The target is a bacterial DUF6876 domain-containing protein.

Target sequence: MEQKEQLTPTQILNSLHGFIGSEQFYRIYPNVIITEGVKFLCDQANCFWLIDCIYSYQTIKKVAVETFQVIDLTVDLANHTGLIVVTDGNEVELMRQELEFTDFPLSQIRLYYTDSTVLLPREY

Starting nanobody, numbered sequentially along the chain: QVQLQESGGGLVQPGGSLRLSCAASGTTVSKNHMGWYRQAPGKERELVASILSDGSTNYAESVEGRFTISRDNVKNTLYLQMNSLKPEDTAMYYCRDISRGSWGQGTQVTVSS

The two are predicted to dock like this:
């Protein structure tokens, strides 16, 4: 029997709905702060690498100038591949990155980046 | 599963050059978002340079124009060419597949007069 230390994908998604604001913030980089909800996601889905990706995108000029960014990760769970697309608040694509391998457990997650803060849509 | 081994660090005079190498296995350098980070004593780890799967490159402002990230897809190796080195470039340098949680062991670069 496998040990159940982490929540299932469905349990993660259900728990994310409870994060509608944040009282604590966690600094990962000087210009990247995450909310309680994002930290929960990163702990449960082992996805701090996604925060590192967002950080790295801020060196891309056309990304960095946008004060509101939408980060969409989609995952082919069967093949363990993924796609990150960053758009502005008007659905204009700023960049994209294919992931040769990801073990991210959800088929989709959306994050916002604004005011140096990564947050869940419901926390915005 | 991902293994990264940095090399090429050393002691160099200000204005000098070094080329760092990162031999990778368990990840395909040409298909992934690869980066070099550095950590100076008493400071947080910072991204220095990255190369996206499409080959586009990005740099921290502090090194732009002086450092060049590149890759050799046949050898599955990532490089950082470091020119016009300054004492503030002194740090442990780490290679990374950014979309994975993996780090290399690091290679020390020391720039001193």
């Amino acid at each position: 029997m496998e040990q159940k230390e982490q929540l299932t994908p469905t349990q993660i998604l259900n728990s994310l709905h409870g994060f509608i604001g944040s009282e604590q913030f966690y600094r990962i980089y000087p210009n990247v702060i995450i909310t309680e909800g994002v930290k929960f996601l990163c702990d449960q889905a082992n996805c701090f690498w996604l925060i590192d990706c967002i950080y790295s995108y801020q060196t891309i000029k056309k990304v960095a100038v946008e004060t509101f960014q939408v980060i969409d990760l989609t995952v082919d769970l069967a093949n363990h591949t993924g796609l990150i697309v960053v758009t502005d608040g008007n659905e204009v694509e700023l960049m994209r990155q294919e992931l040769e391998f990801t073990d991210f457990p959800l088929s989709q997650i959306r994050l916002y980046y604004t005011d140096s803060t990564v947050l869940l849509p419901r926390e915005y | 599963q991902v293994q990264l081994q940095e090399s090429g660090g050393g002691l160099v005079q200000p204005g000098g050059s070094l080329r760092l190498s990162c031999a990778a296995s368990g990840t395909t350098v040409s298909k992934n978002h690869m980066g070099w980070y550095r950590q100076a004593p008493g400071k947080e780890r910072e991204l220095v340079a990255s190369i996206l799967s499409d080959g586009s490159t990005n740099y921290a402002e502090s090194v732009e124009g002086r450092f060049t990230i590149s890759r050799d897809n046949v050898k599955n190796t990532l490089y950082l060419q470091m020119n016009s080195l300054k004492p503030e470039d002194t740090a442990m340098y780490y290679c990374r597949d950014i979309s994975r949680g993996s780090w290399g062991q690091g290679t020390q670069v020391t720039v001193s007069s």

All structures and binding effects described here are computed, and none has been measured.

Problem: The starting nanobody is the first template, meaning the best design so far. What happens with T28N in CDR1 and N58Q in CDR2?

Solution: The pair is predicted to be tolerated, and the template stays. N28 keeps threonine's backbone hydrogen bond to target E100 but loses the other one. Q58, a longer amide, still rests against target T59 and I60.

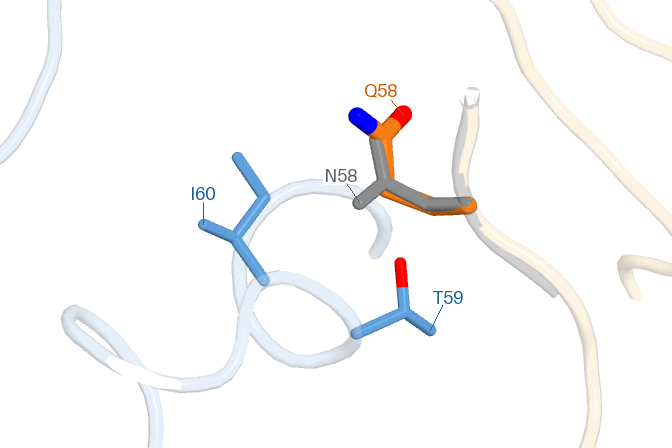
N58Q beside target T59 and I60, with the old side chain gray, the new one orange and target residues blue. Here and below, any dashes link polar atoms that lie close in one sampled model; the text counts only contacts that most of the models share.

Problem: How does R96K in CDR3 fare?

Solution: It ranks about level and is not adopted. Lysine gives up arginine's packing against target D52 but preserves the salt bridge, suggesting that positive charge is what counts here.

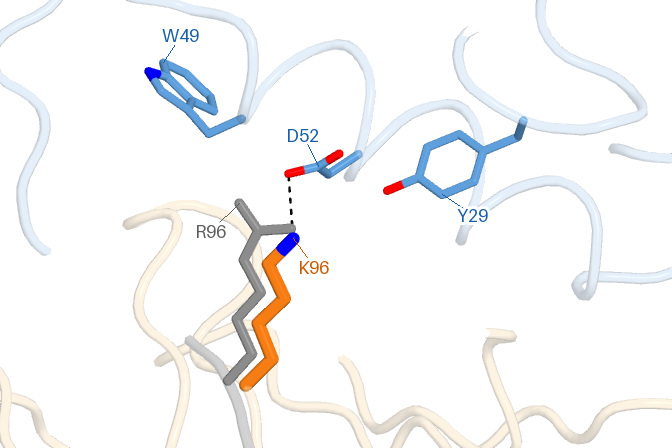
R96K with target Y29, W49 and D52.

Problem: What follows from combining N58L in CDR2 with R96Y in CDR3?

Solution: Predicted binding is far weaker. L58 touches target I60 but no longer T59, and Y96 offers target D52 a neutral hydrogen bond in place of a salt bridge. Losing that charge pair is a plausible cause, though the replacements are not separated.

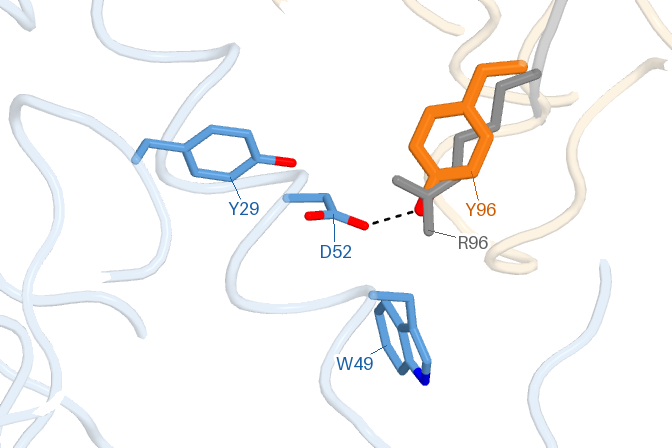
R96Y with target Y29, W49 and D52.

Problem: What does T27K do in CDR1?

Solution: It is predicted to impair binding. Threonine only grazes target E100, and lysine, despite its complementary charge, finds no steady partner. Binder S53 gains contacts while binder S99 leaves target W49, so the cause is unclear.

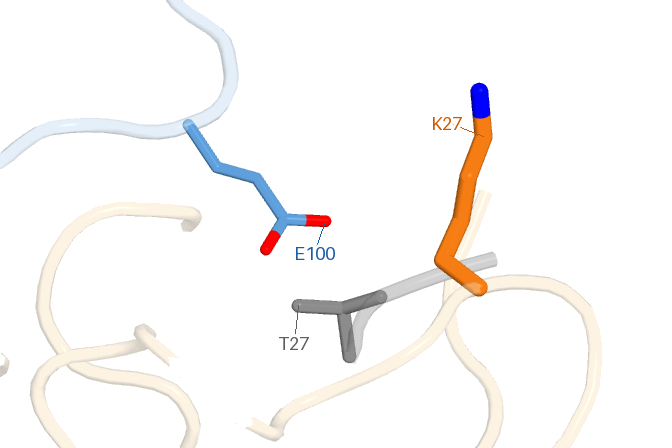
T27K near target E100.

Problem: How does T27I compare at the same position?

Solution: This mutant is a poorer predicted binder. Isoleucine remains marginal to target E100, and binder K31 stops packing on that glutamate. Since both replacements lose ground, threonine may support the loop's shape.

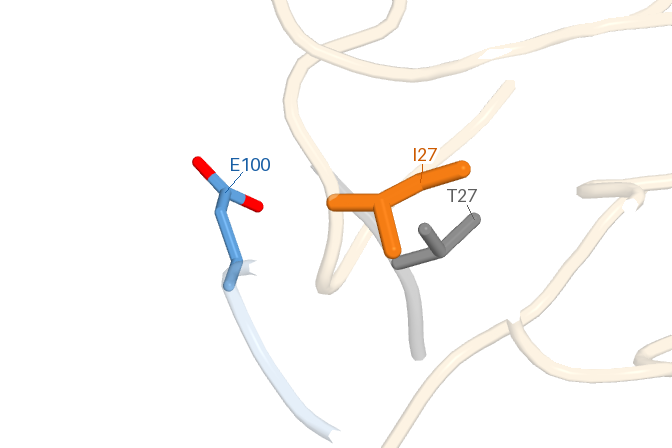
T27I near target E100.

Problem: What is the effect of I98T in CDR3?

Solution: It is predicted to be advantageous and enters the template. Threonine keeps isoleucine's packing against target D52 and C53, while binder H33 gains target C53 and binder S53 forms a backbone hydrogen bond to target Q97. A smaller, polar side chain may sit more comfortably beside the aspartate.

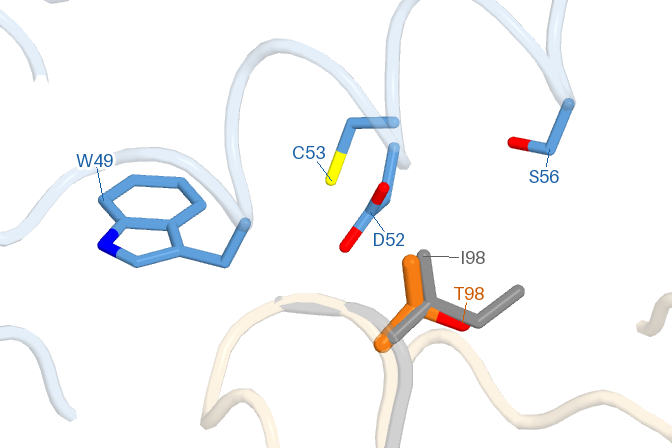
I98T with target W49, D52, C53 and S56.

Problem: How do H33Y in CDR1 and R100V in CDR3 perform together?

Solution: The mutant ranks far worse, and no reliable pose emerges. In the template, H33 lies against target C53, Y57 and Q97 and hydrogen-bonds to S56, while binder R100 leans on target F101. A larger ring might crowd the first site, or valine fall short at the second.

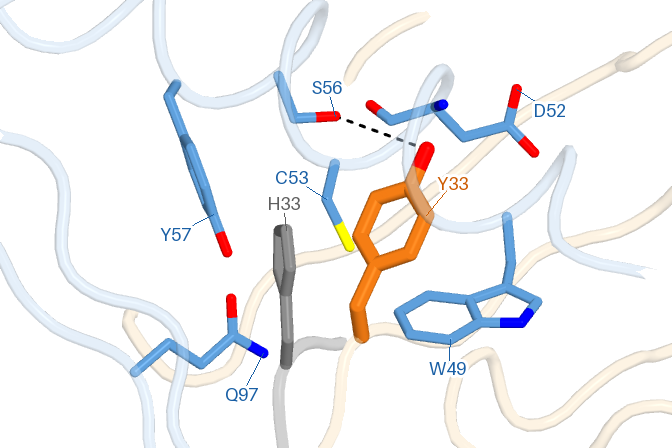
H33Y with target W49, D52, C53, S56, Y57 and Q97.

Problem: What about H33L alone in CDR1?

Solution: Predicted binding is essentially unchanged, so histidine stays. Leucine covers the same target C53, Y57 and Q97 without the hydrogen bond to target S56. Fitting this space may matter more than making that bond.

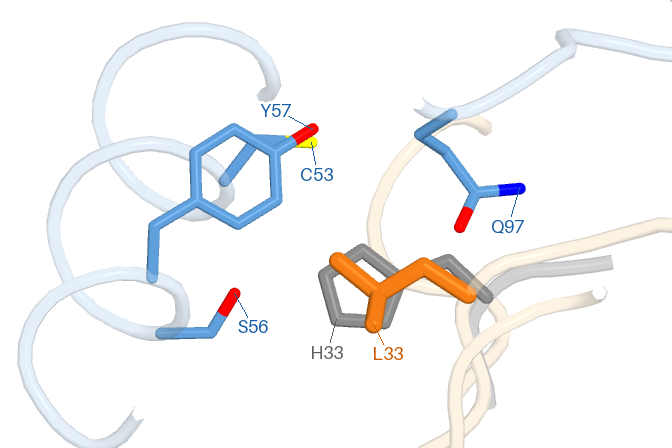
H33L with target C53, S56, Y57 and Q97.

Problem: What comes of R100M in CDR3?

Solution: It is predicted to be severely damaging. Methionine still packs on target F101, but binder S53 loses its hydrogen bonds to target Q97. Arginine evidently supplies more than a long chain, perhaps a charge that suits nearby target E100, although the contacts do not establish this.

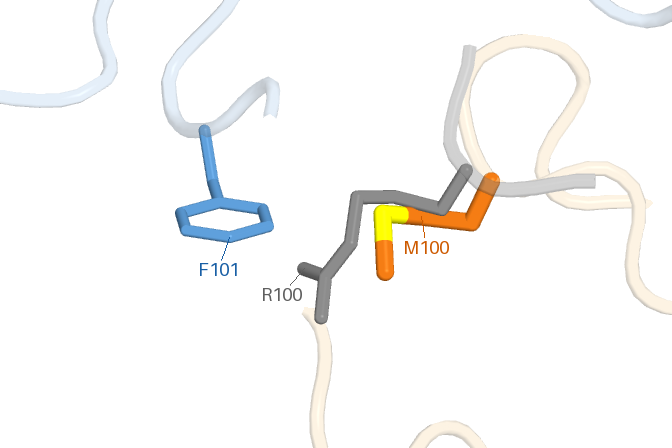
R100M beside target F101.

Problem: Where does L52I in CDR2 leave the design?

Solution: Predicted binding is weaker. Leucine brushes target Y57, I60, M95 and Q97, and isoleucine misses Y57. Binder Y37 also loses target Y55, and binder S53 a hydrogen bond to target Q97. Branching nearer the backbone may disturb the fit.

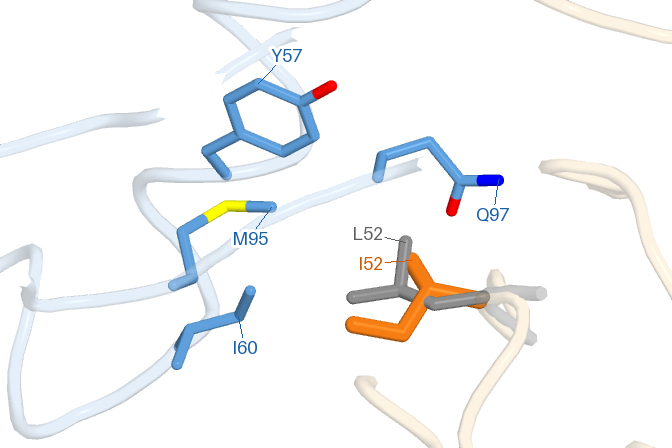
L52I with target Y57, I60, M95 and Q97.

Problem: What results from the neighboring CDR3 replacements S99T and R100T?

Solution: The pair ranks far worse, with no dependable binding pose. The original serine and arginine rest on target W49 and F101, respectively. The earlier methionine result makes losing R100 the likelier cause, but S99T is not tested alone.

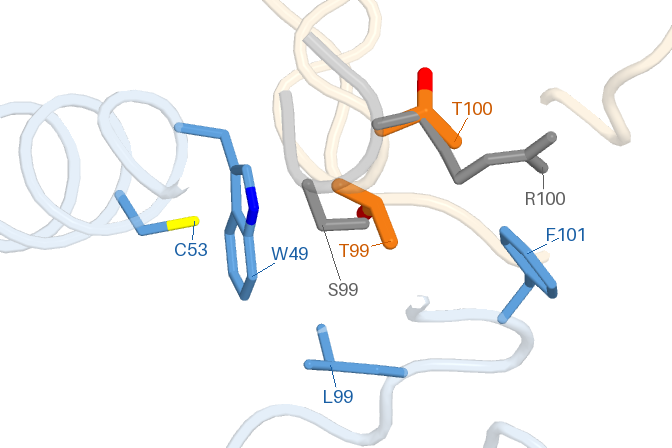
S99T and R100T with target W49, C53, L99 and F101.

Problem: How does G101R in CDR3 affect the design?

Solution: The mutant is a better predicted binder and becomes the template. Glycine scarcely reaches target W49, whereas arginine packs on target N46, hydrogen-bonds to its backbone and forms a salt bridge with target D103. This added reach appears to outweigh binder S53 losing its bonds to target Q97.

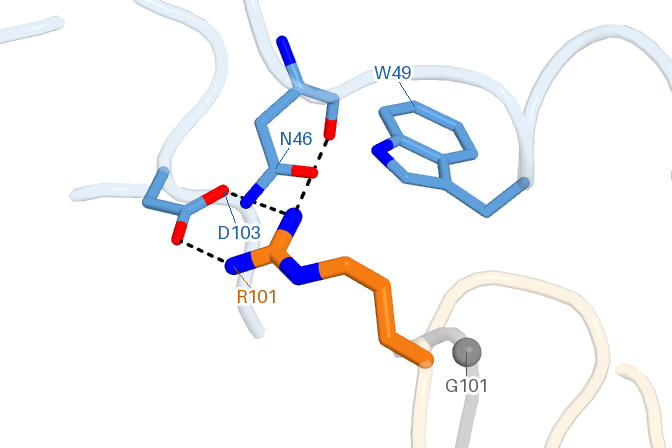
G101R with target N46, W49 and D103.

Problem: What difference does S53T make in CDR2?

Solution: Its predicted effect is neutral, and serine stays. In this template serine only skims target Q97, and threonine has no lasting contact, so there is apparently little to lose.

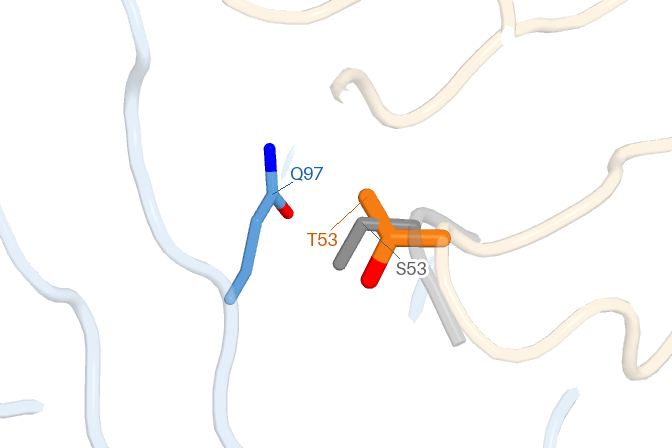
S53T near target Q97.

Problem: What happens when R96K is paired with S99V in CDR3?

Solution: Together they are predicted to improve binding, and both join the template. K96 retains the salt bridge to target D52, and valine offers target W49 a more hydrophobic surface than serine does. Binder S50 gains a hydrogen bond to target S56, while binder T28 and N32 lose theirs to target E100. R96K was neutral earlier, which hints at valine's contribution without isolating it.

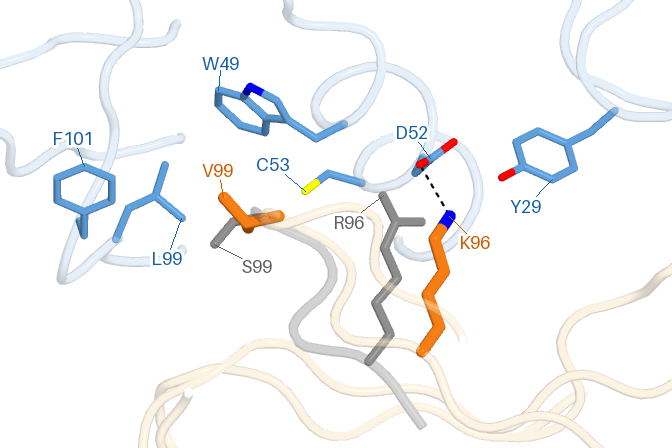
S99V and R96K with target Y29, W49, D52, C53, L99 and F101.

Problem: How does the combination of Y59D in CDR2 and R101F in CDR3 rank?

Solution: It ranks worse. In the current template, R101 lies against target F48 and W49 and pairs with D52. Phenylalanine keeps the aromatic contacts but cannot form the salt bridge. Binder position 59 remains peripheral to target T59, though binder E64 loses its salt bridge to target K61. Either replacement could be responsible.

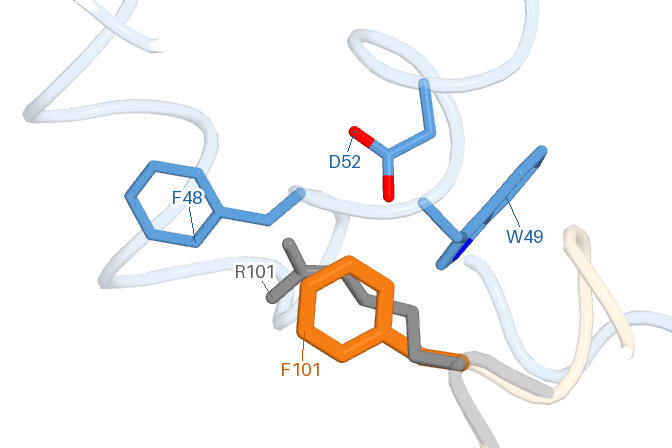
R101F with target F48, W49 and D52.

Problem: What does S53R bring to CDR2?

Solution: It is predicted to be tolerated, without displacing the template. Arginine keeps the backbone hydrogen bond that serine now makes to target Q97. It trades packing on Q97 and a bond to the target E98 backbone for packing on target E98 and E100, apparently an even exchange.

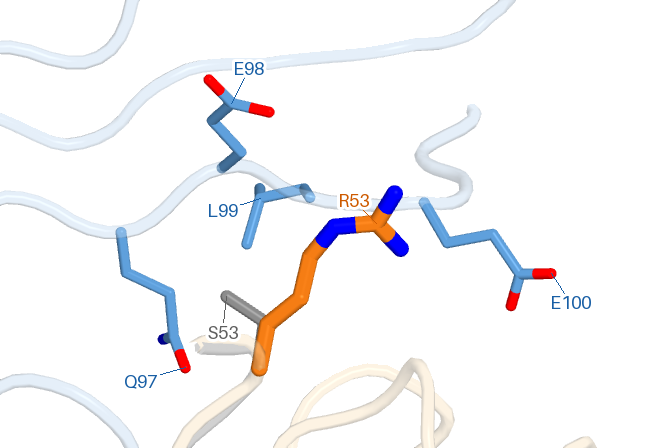
S53R with target Q97, E98, L99 and E100.

Problem: What is the outcome of S53F in CDR2 with K96R in CDR3?

Solution: This is a much poorer predicted binder. F53 packs on target M95 and Q97 but loses serine's hydrogen bonds. The pose shifts, and binder H33 and Y37 lose target Q97 and Y55, respectively. Binder R96 still pairs with target D52 and served in earlier templates, so the rigid ring is the likelier cause.

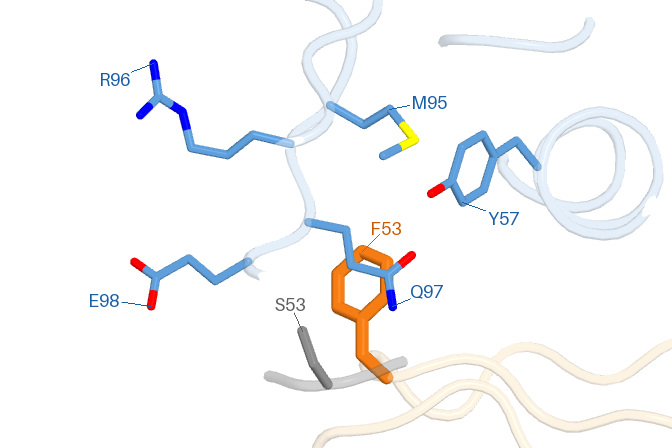
S53F with target Y57, M95, R96, Q97 and E98.

Problem: How do Y59T in CDR2 and R101K in CDR3 fare together?

Solution: They are predicted to impair binding greatly. Lysine keeps target W49 but exchanges target F48 and D52 for N46 and D103. Binder position 59 still makes little contact, yet binder S50, L52 and S53 each lose an interaction. Tyrosine may brace CDR2, or arginine's flat tip may fit better than lysine's; this mutant cannot distinguish them.

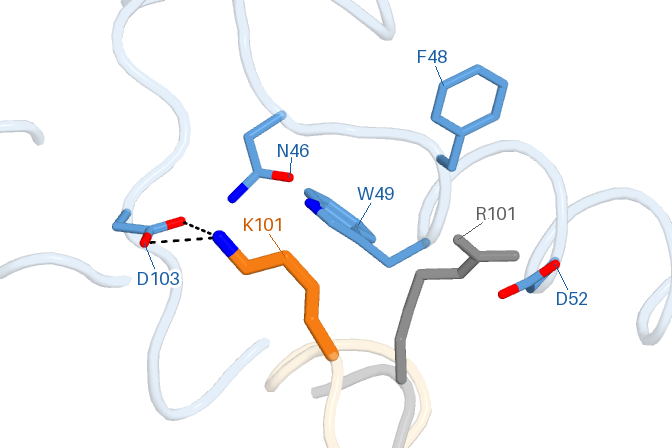
R101K with target N46, F48, W49, D52 and D103.

The best design carries R96K, I98T, S99V and G101R, all in CDR3, and its predicted binding is far stronger than the starting nanobody's.

Final sequence: QVQLQESGGGLVQPGGSLRLSCAASGTTVSKNHMGWYRQAPGKERELVASILSDGSTNYAESVEGRFTISRDNVKNTLYLQMNSLKPEDTAMYYCKDTVRRSWGQGTQVTVSS

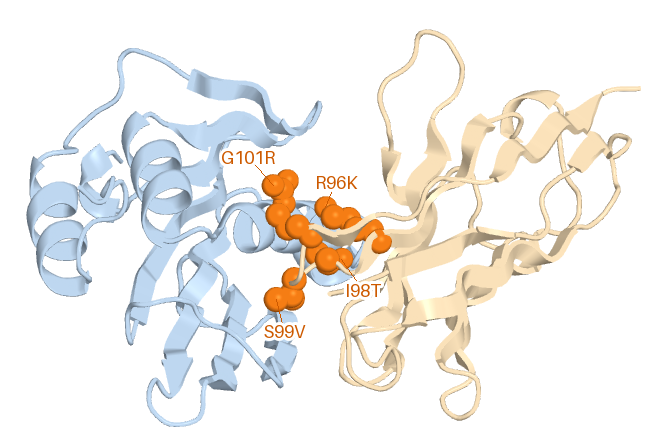
The final complex, with the target pale blue, the binder pale orange and side chains that differ from the start as orange spheres.

The predictions favor a CDR3 matched to the target's helical patch of F48, W49, D52 and C53. That means lysine or arginine at binder position 96 to pair with the aspartate, a small polar threonine at 98, probably valine at 99 against the tryptophan, and arginine at 101 to combine aromatic packing with a salt bridge. Binder R100 is worth keeping even though it has no prominent contact in the final model, since every mutant lacking it ranks far worse.

Around this core, histidine or leucine at binder position 33 covers target C53 and Q97, while binder L52 and S53 also engage Q97. Binder Y37 and L47 rest on target Y55, and binder N58 on target T59 and I60. Binder K31 and E64 pair with target E100 and K61, respectively.

The predictions disfavor lysine or isoleucine at binder position 27 and isoleucine at 52. With less certainty, because these replacements come in pairs, they also argue against removing the charge at 96, placing tyrosine at 33 or phenylalanine at 53, and changing binder Y59 together with R101.